Redesigning a Minibinder for a VOC Family Protein

Our target is a VOC family protein with this sequence: MAHQVVHFEIPAEDVQRAVQFYSRLFGWEMEEAPGYPDYYMFDSSGGQELQGGAVQKRQPGMESPVNYISVESVSQMVGRIRELGGEILMDKSPVPGMGWIAIFHDTEGNTFGLWEDDQSAA

We start from this 68-residue minibinder: MKYTKEELLKSFEKGLEYYGKKVKKISEEEFQEAFDKFEKAVDFFEKKGFRNGIKWAMIFALLILIFN

Structure prediction before any mutation:
């Protein structure tokens, strides 16, 4: 499997300003999630399942964009990240019925996420 | 792959149970409120055709629970 970006989070100091910027630049259709103020979602793939993202208020510890990479095994990748000098921030965790997620820092301090599709995750 | 509304709601319910027990003990009222908000988000995004993105909104909601 190719390890592709399947989702990304864009932090912003002013979420409305960022939403206008990306909407004008890329034509992304951006919608605020009901119940989650200042969290806007967009679909960069024109309705296909591969890529989309969100704009959110910048949080301490998540100051740069976070890309989520699809992998065949979060367990195996967590092990390889440690071997390669990365740091695991959130170890393999379930999204029940859908898959597994993990969050890490690479050797440069950038934050990335991992995603594994698995309908049996629990 | 697209998920049905039922699959999304069941996944979120189980996620709230799992993380609400292990990270932050939430009341029955907080559980129901979170579930109702997510159901409204699912209904809204289905009308807008954002089906593939709804999974990620759920993941965001669960991560907020873990880290707040």
């Amino acid at each position: 499997m190719a390890h592709q970006v399947v989702h990304f989070e864009i932090p912003a100091e002013d979420v409305q300003r960022a939403v206008q910027f990306y909407s004008r630049l890329f034509g992304w259709e951006m919608e605020e999630a009901p119940g989650y103020p200042d969290y806007y979602m967009f679909d960069s793939s024109g309705g296909q399942e591969l890529q989309g993202g969100a704009v959110q208020k910048r949080q301490p510890g998540m100051e740069s964009p976070v890309n989520y990479i699809s992998v065949e095994s979060v367990s195996q990748m967590v092990g390889r990240i440690r071997e390669l000098g990365g740091e695991i921030l959130m170890d393999k965790s379930p999204v029940p019925g859908m898959g597994w997620i993990a969050i890490f820092h690479d050797t440069e301090g950038n934050t990335f996420g991992l995603w594994e599709d698995d309908q049996s995750a629990a | 792959m697209k998920y049905t509304k039922e699959e999304l709601l069941k996944s979120f319910e189980k996620g709230l149970e799992y993380y609400g027990k292990k990270v932050k003990k939430i009341s029955e009222e907080e559980f129901q409120e979170a579930f109702d908000k997510f159901e409204k988000a699912v209904d809204f995004f289905e009308k807008k055709g954002f089906r593939n993105g709804i999974k990620w909104a759920m993941i965001f909601a669960l991560l907020i629970l873990i880290f707040n």

Every structure here, and every verdict on whether a change helps, harms or preserves binding, is computed rather than measured.

The first trial is M58K, in the binder's third helix, where Met58 rests against the target's Met98. The complex bearing M58K is predicted to be far looser than the starting one. The variant cannot be placed on the target reliably, so we have no new contacts to inspect. Presumably a charged lysine is a poor substitute where two greasy methionines meet. The starting sequence remains our working design, the one on which the next replacements are made.

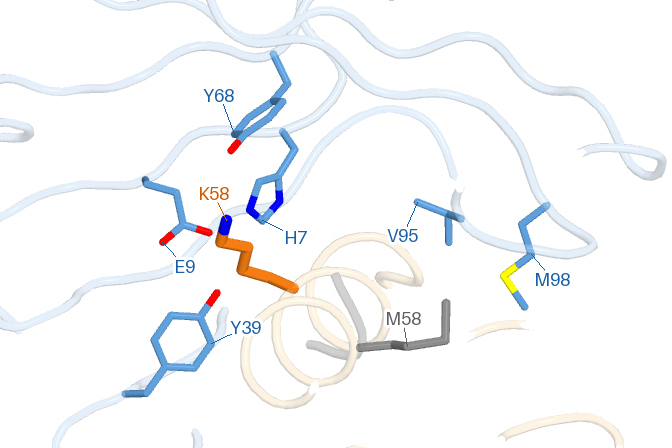
M58K laid onto the earlier design's pose, with the old side chain in gray, the new one in orange, and target residues including Val95 and Met98 in blue. Each close-up shows one of several predicted models, with close polar atoms joined by dashes; the text follows the consensus of the predictions, so the two can differ.

The second trial combines F44Y and I59V. In the binder's second helix, Phe44 lies against the target's Glu31 and Pro34, while Ile59, in the third, touches the target's Val95 and Trp115. From the prediction, it seems that this variant binds much more strongly than the working design. Tyr44 keeps the ring's contacts and adds a hydrogen bond to Glu31, and the smaller Val59 keeps Val95 but lets go of Trp115. Nearby, the binder's Lys55 forms a salt bridge with the target's Asp117, while some packing is lost elsewhere. A hydroxyl suits a glutamate, and a smaller side chain may let the helix settle better, but we cannot divide the credit. Both replacements go into the working design.

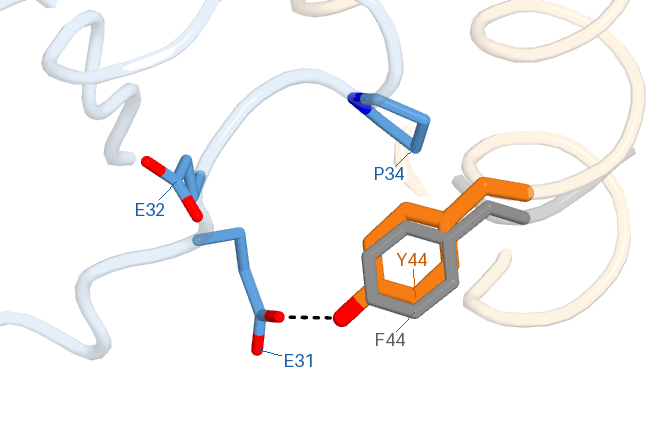
F44Y with the target's Glu31, Glu32 and Pro34.

Next come K40N and A57N. Lys40, in the binder's second helix, only grazes the target's Pro34, and Ala57, in the third, sits on the target's Met41. The model's verdict on the pair is severely impaired binding. No dependable bound arrangement emerges. A polar amide may be unwelcome against methionine, though this trial alone cannot clear the replacement at position 40. We keep neither.

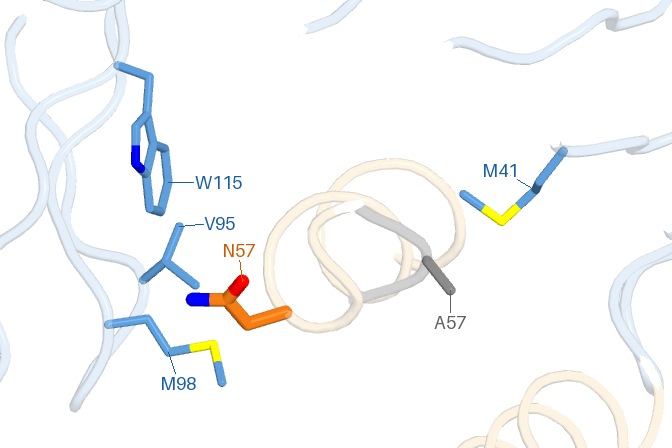
A57N laid onto the earlier design's pose, with the target's Met41, Val95, Met98 and Trp115.

Now we move to the binder's first helix, with S11A and Y18F. Ser11 hydrogen bonds to the backbone of the target's Pro96, and Tyr18 leans on the target's Pro94. With both in place, the binder is predicted to underperform the working design. Ala11 and Phe18 still touch their respective prolines, but the hydrogen bond is gone, and the binder's Phe67 comes away from the target's Met90. The missing serine hydroxyl is a plausible cause, although the tyrosine loses its hydroxyl too. The pair is set aside.

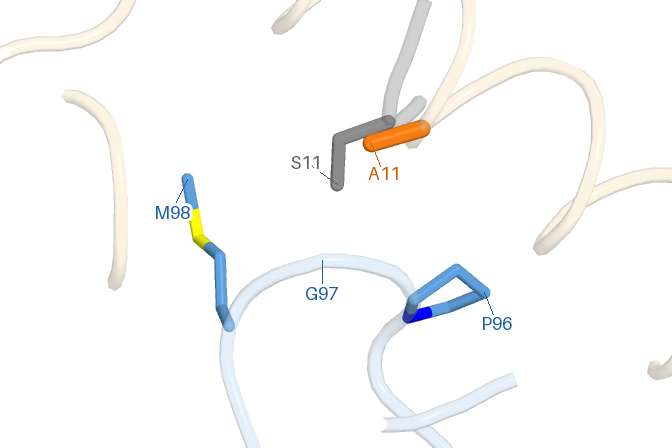
S11A beside the target's Pro96, Gly97 and Met98.

The fifth trial is I64T, late in the third helix, where the binder's Ile64 touches the target's Tyr36. The modelled complex is likely no different in strength from that of the working design. Thr64 has no lasting contact with the target, and the salt bridge from the binder's Lys55 to the target's Asp117 disappears. That suggests neither interaction contributes much. With nothing gained, Ile64 stays.

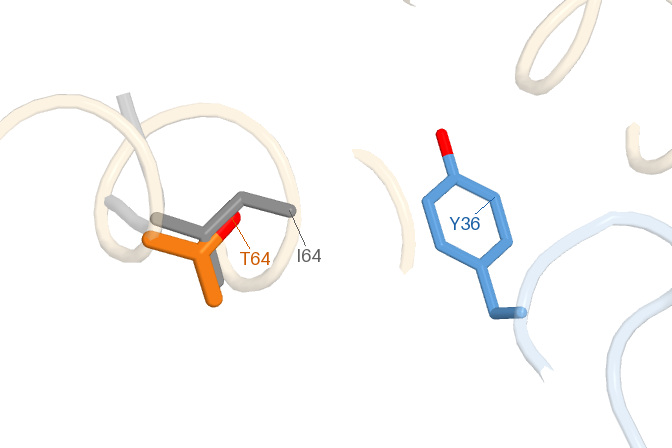
I64T and the target's Tyr36.

Consider A57V, which puts a branched hydrocarbon where the binder's alanine meets the target's Met41. In the computation, this variant seems to bind about as strongly as the working design. Val57 keeps Met41 and also reaches the target's Ala33 and Tyr36. Other contacts appear around it, while the binder's Phe50 loses the target's Asp43. The extra contacts do not explain the unchanged result, and they remind us that touching more of the target need not help. We stay with alanine.

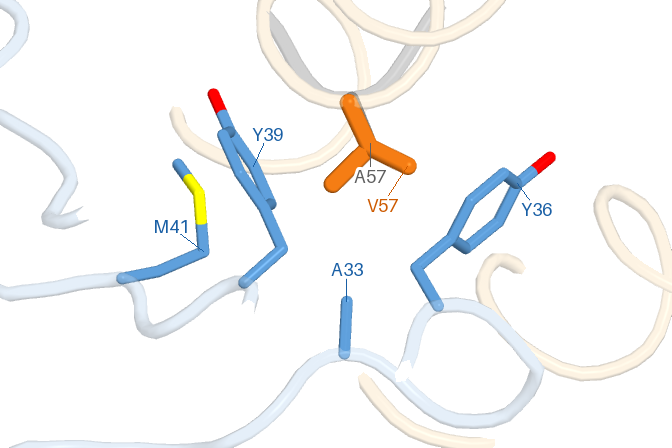
A57V among the target's Ala33, Tyr36, Tyr39 and Met41.

The seventh trial pairs K40A with L62M. The binder's Lys40 brushes the target's Pro34, and Leu62, in the third helix, is just within reach of the target's Val95. According to the prediction, this variant binds far worse than the working design. Ala40 still skims Pro34, Met62 holds no steady contact, and the binder even gains a little packing elsewhere. The contacts do not account for so large a drop, and both replacements are discarded.

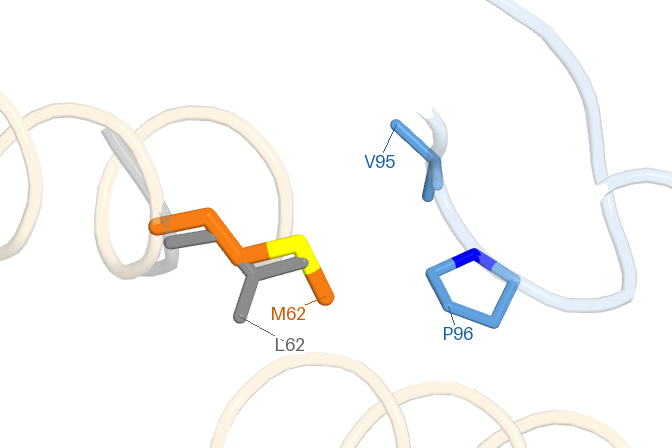
L62M near the target's Val95 and Pro96.

Now take W56I. The binder's Trp56, in the third helix, nestles against the target's His7, Tyr68 and Trp115. Applied to this binder, W56I is predicted to be highly detrimental. The variant has no trustworthy position on the target. Isoleucine is hydrophobic too, so the likely lesson is that this cluster of aromatic residues needs something larger and flatter. Trp56 stays.

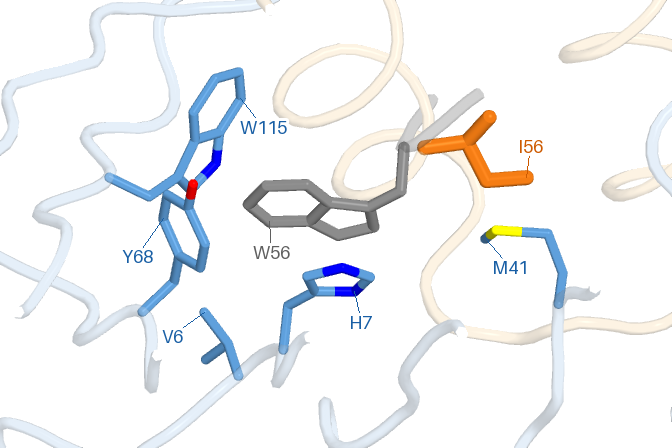
W56I with target residues including His7, Tyr68 and Trp115.

The ninth trial, A57L, returns to the binder alanine that sits on the target's Met41. The complex bearing A57L is predicted to be tighter than that of the working design. Leu57 spans the target's Ala33, Tyr36, Tyr39 and Met41. Among other shifts, the binder's Phe60 picks up the target's Gln56, as it does in the valine variant. Leucine extends further than valine and reaches Tyr39, so it probably fills this hydrophobic hollow more completely. A57L joins F44Y and I59V in the working design.

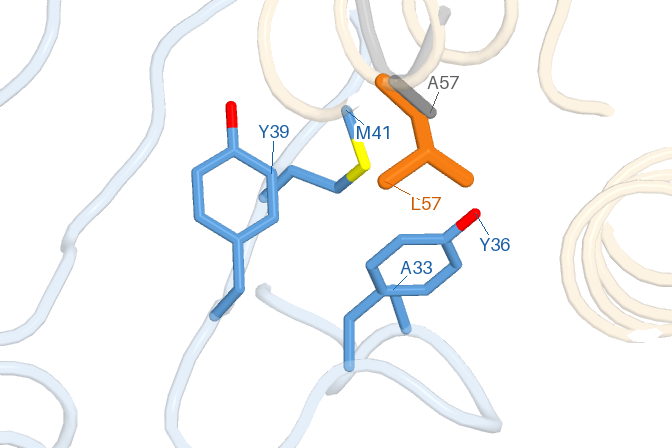
A57L among the target's Ala33, Tyr36, Tyr39 and Met41.

One helical turn along, we have F60R. The binder's Phe60 lies against the target's Tyr36, Tyr39 and Gln56. As modelled, the variant seems to bind less strongly than the working design. Arg60 still touches Tyr39 and Gln56, and adds a hydrogen bond to that glutamine, but it gives up Tyr36. The new bond apparently does not pay for trading an aromatic ring for a charge beside the tyrosines. We keep Phe60.

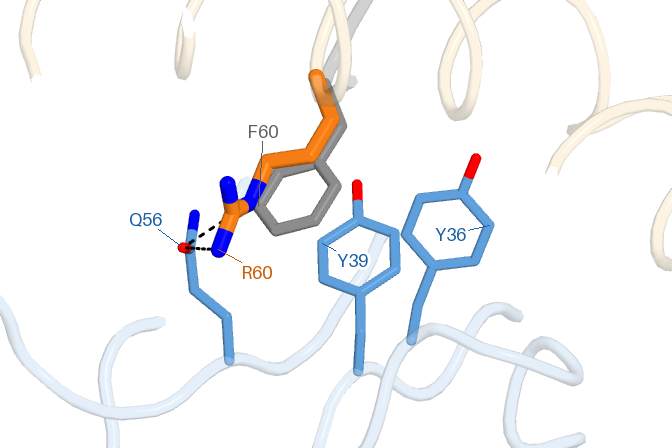
F60R with the target's Tyr36, Tyr39 and Gln56.

The eleventh trial is W56Q. In the current working design, Trp56 touches the target's His7, Tyr68 and Trp115 and also hydrogen bonds to the target's Gln51. For W56Q, the model reports greatly impaired binding. The binder's new glutamine retains only His7. Although it can form hydrogen bonds, it does not keep the one to Gln51, and it probably lacks the surface to cover the aromatic cluster. The working design is unchanged.

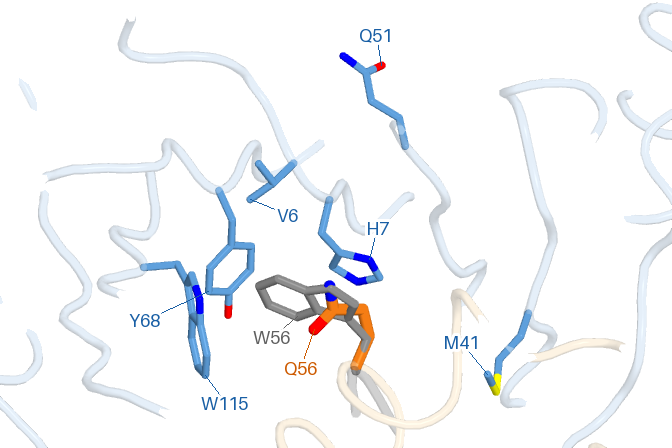
W56Q with target residues including His7, Gln51, Tyr68 and Trp115.

Back in the second helix, we try F38S, where the binder's Phe38 has only a glancing contact with the target's Tyr36. With F38S in place, the binder is expected to fall far short of the working design. Ser38 gains a hydrogen bond to Tyr36, while the binder's Phe60 loses the target's Gln56. Such modest shifts hardly explain the result. One possibility is that Phe38 supports the binder's own core, holding the helices in position. We leave it in place.

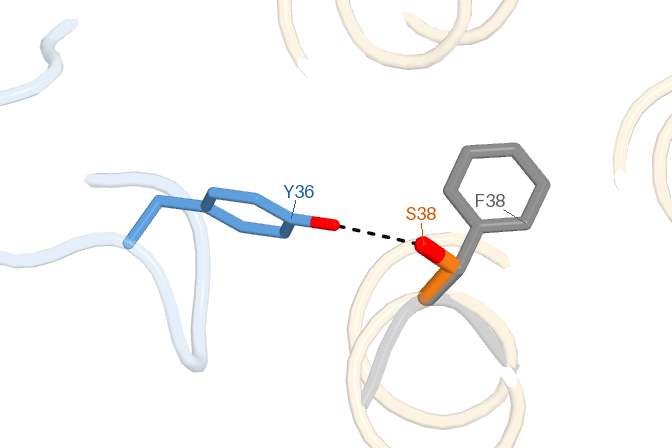
F38S and the target's Tyr36.

The next trial combines R51E and W56K. The binder's Arg51, in the loop before the third helix, makes a backbone hydrogen bond with the target's Asp43, and Trp56 engages the target's aromatic cluster and Gln51. The prediction has this variant binding much worse than the working design. Glu51 of the binder makes no stable contact, and Lys56 touches only the target's His7. Given the other replacements at position 56, losing tryptophan could be reason enough, so we learn little about R51E itself. Neither is carried forward.

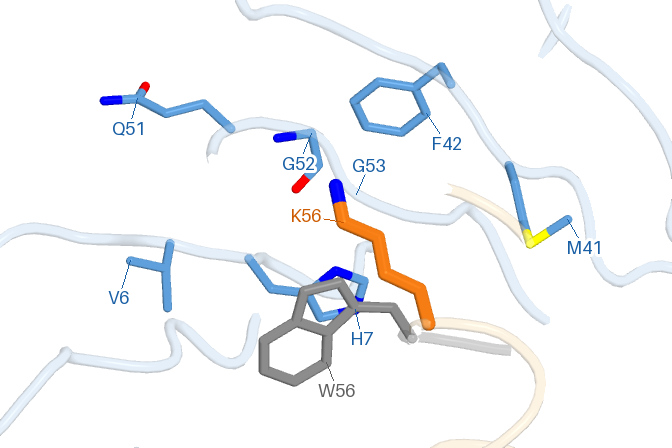
W56K with target residues including Val6, His7, Met41 and Gln51.

Toward the end of the third helix, we try L62A with F67L. The binder's Leu62 lightly touches the target's Val95, and Phe67 rests on the target's Met90. Together, these replacements are predicted to be detrimental to binding. Neither new side chain stays in contact with the target, although the binder's Ile66 now meets Met90. Shortening both residues may remove useful hydrophobic packing, but we cannot say which matters more. We drop the pair.

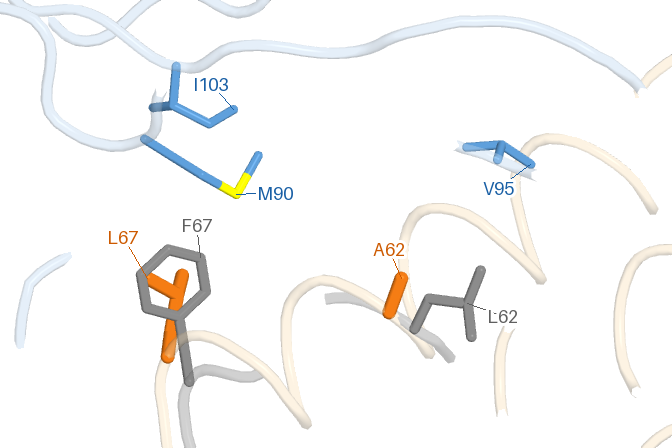
F67L and L62A with the target's Met90, Val95 and Ile103.

The fifteenth trial is L57N, at the binder leucine that spans the target's Ala33, Tyr36, Tyr39 and Met41. The computed complex is likely much looser than that of the working design. Asn57 keeps only Met41, and the binder's Leu63 loses the target's Ile103. This time asparagine is tested alone, and since it is not much smaller than leucine, its polarity is probably a large part of the problem. Leu57 stays.

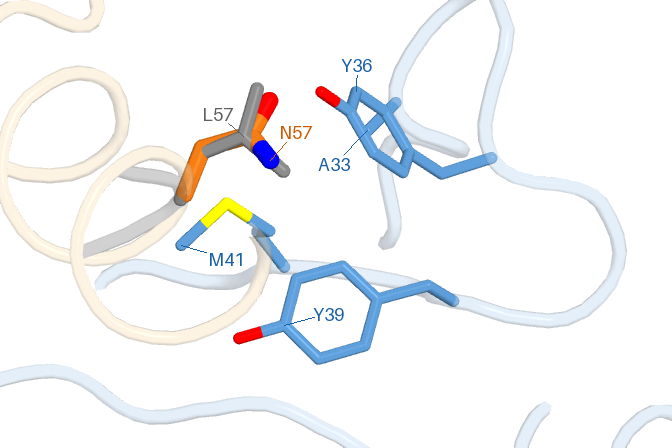
L57N among the target's Ala33, Tyr36, Tyr39 and Met41.

We return to the first helix for E7Q and S11R. The binder's Glu7 scarcely reaches the target's Met98, while Ser11 touches that methionine and hydrogen bonds to the backbone of the target's Pro96. By prediction, this variant appears to bind less strongly than the working design. Gln7 has no persistent contact. Arg11 stretches across the target's Pro96, Gly97 and Met98 and bonds to the Gly97 backbone instead, while the binder's Leu8 loses Met98. Both replacements tried at position 11 give up the bond to Pro96, which hints that serine fits this loop well, but neither is tested alone. This pair is set aside too.

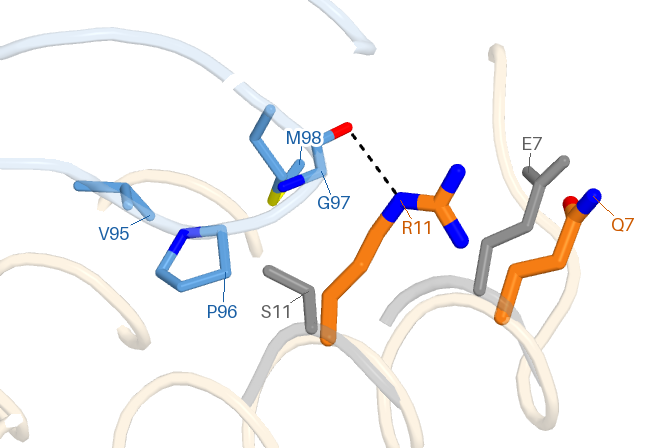
S11R and E7Q beside the target's Val95, Pro96, Gly97 and Met98.

Now consider F45Y with F50W. Phe45, in the binder's second helix, covers the target's Glu31, Ala33, Pro34 and Met41. Phe50, in the following loop, covers the target's Glu31, Met41, Phe42 and Asp43. The model returns essentially unaltered binding. Tyr45 keeps Pro34 and Met41, and Trp50 keeps everything but Glu31. Both side chains are still aromatic and still lie on Met41, which may be why they are tolerated. The working design keeps its phenylalanines.

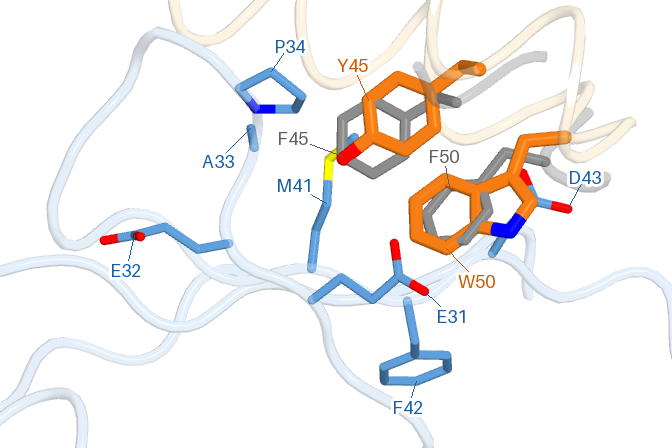
F45Y and F50W with target residues including Glu31, Pro34, Met41, Phe42 and Asp43.

The eighteenth trial is L57G, which puts glycine where the binder's leucine meets the target's Ala33, Tyr36, Tyr39 and Met41. With L57G in place, the binder is predicted to underperform the working design by a wide margin. No reliable picture of the complex comes out. Glycine would leave the hollow empty, and its flexibility may also weaken the helix. We keep leucine.

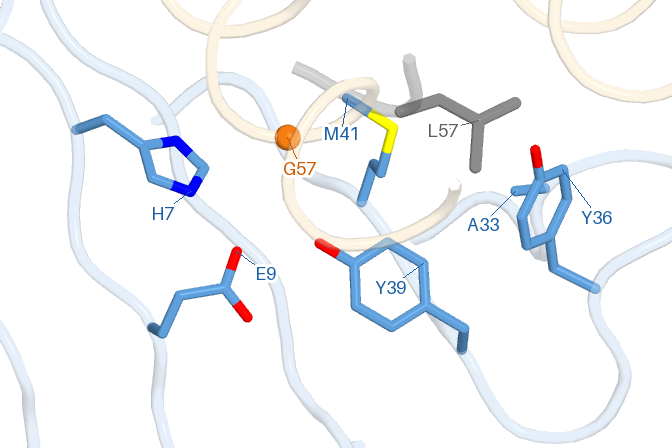
L57G laid onto the earlier design's pose, with target residues including Ala33, Tyr36, Tyr39 and Met41.

The best design overall therefore carries F44Y, I59V and A57L. It is predicted to bind far better than the starting design, and its interface is modelled with confidence.

Here is its sequence: MKYTKEELLKSFEKGLEYYGKKVKKISEEEFQEAFDKFEKAVDYFEKKGFRNGIKWLMVFALLILIFN

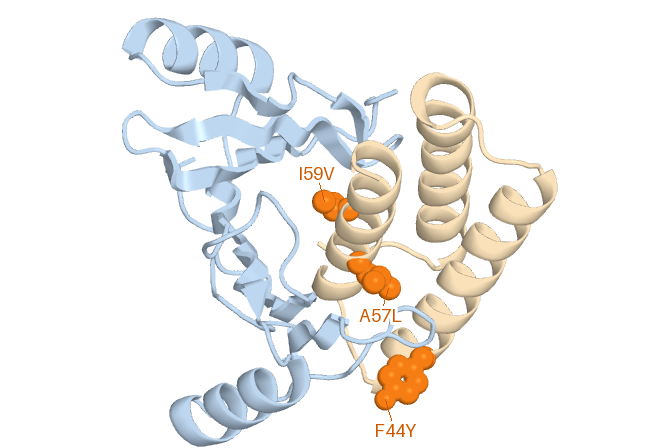
The whole final complex, with the target in pale blue, the binder in pale orange, and the side chains changed by F44Y, A57L and I59V as orange spheres.

So what does this target want from a binder? The predictions favor a hydrophobic face on the third helix. That means tryptophan at position 56, against the target's His7, Tyr68 and Trp115, and leucine at 57, long enough to span the target's Ala33, Tyr36, Tyr39 and Met41. They also prefer methionine to lysine at 58, against the target's Met98, and phenylalanine to arginine at 60, beside the target's Tyr36 and Tyr39.

Around that center, they favor the binder's Tyr44, hydrogen bonded to the target's Glu31, together with Val59, a benefit we know only for the pair. Binder positions 45 and 50 accept other aromatic rings over the target's Met41. More tentatively, paired replacements support keeping the binder's Ser11 by the target's Pro96 backbone and its Phe67 on the target's Met90.

The predictions argue against putting polar or charged side chains at binder positions 56, 57, 58 and 60, and against shrinking Trp56 or Leu57. They also advise care with residues that hardly meet the target, such as the binder's Phe38, where a replacement can gain a hydrogen bond and still bring a large loss in predicted binding.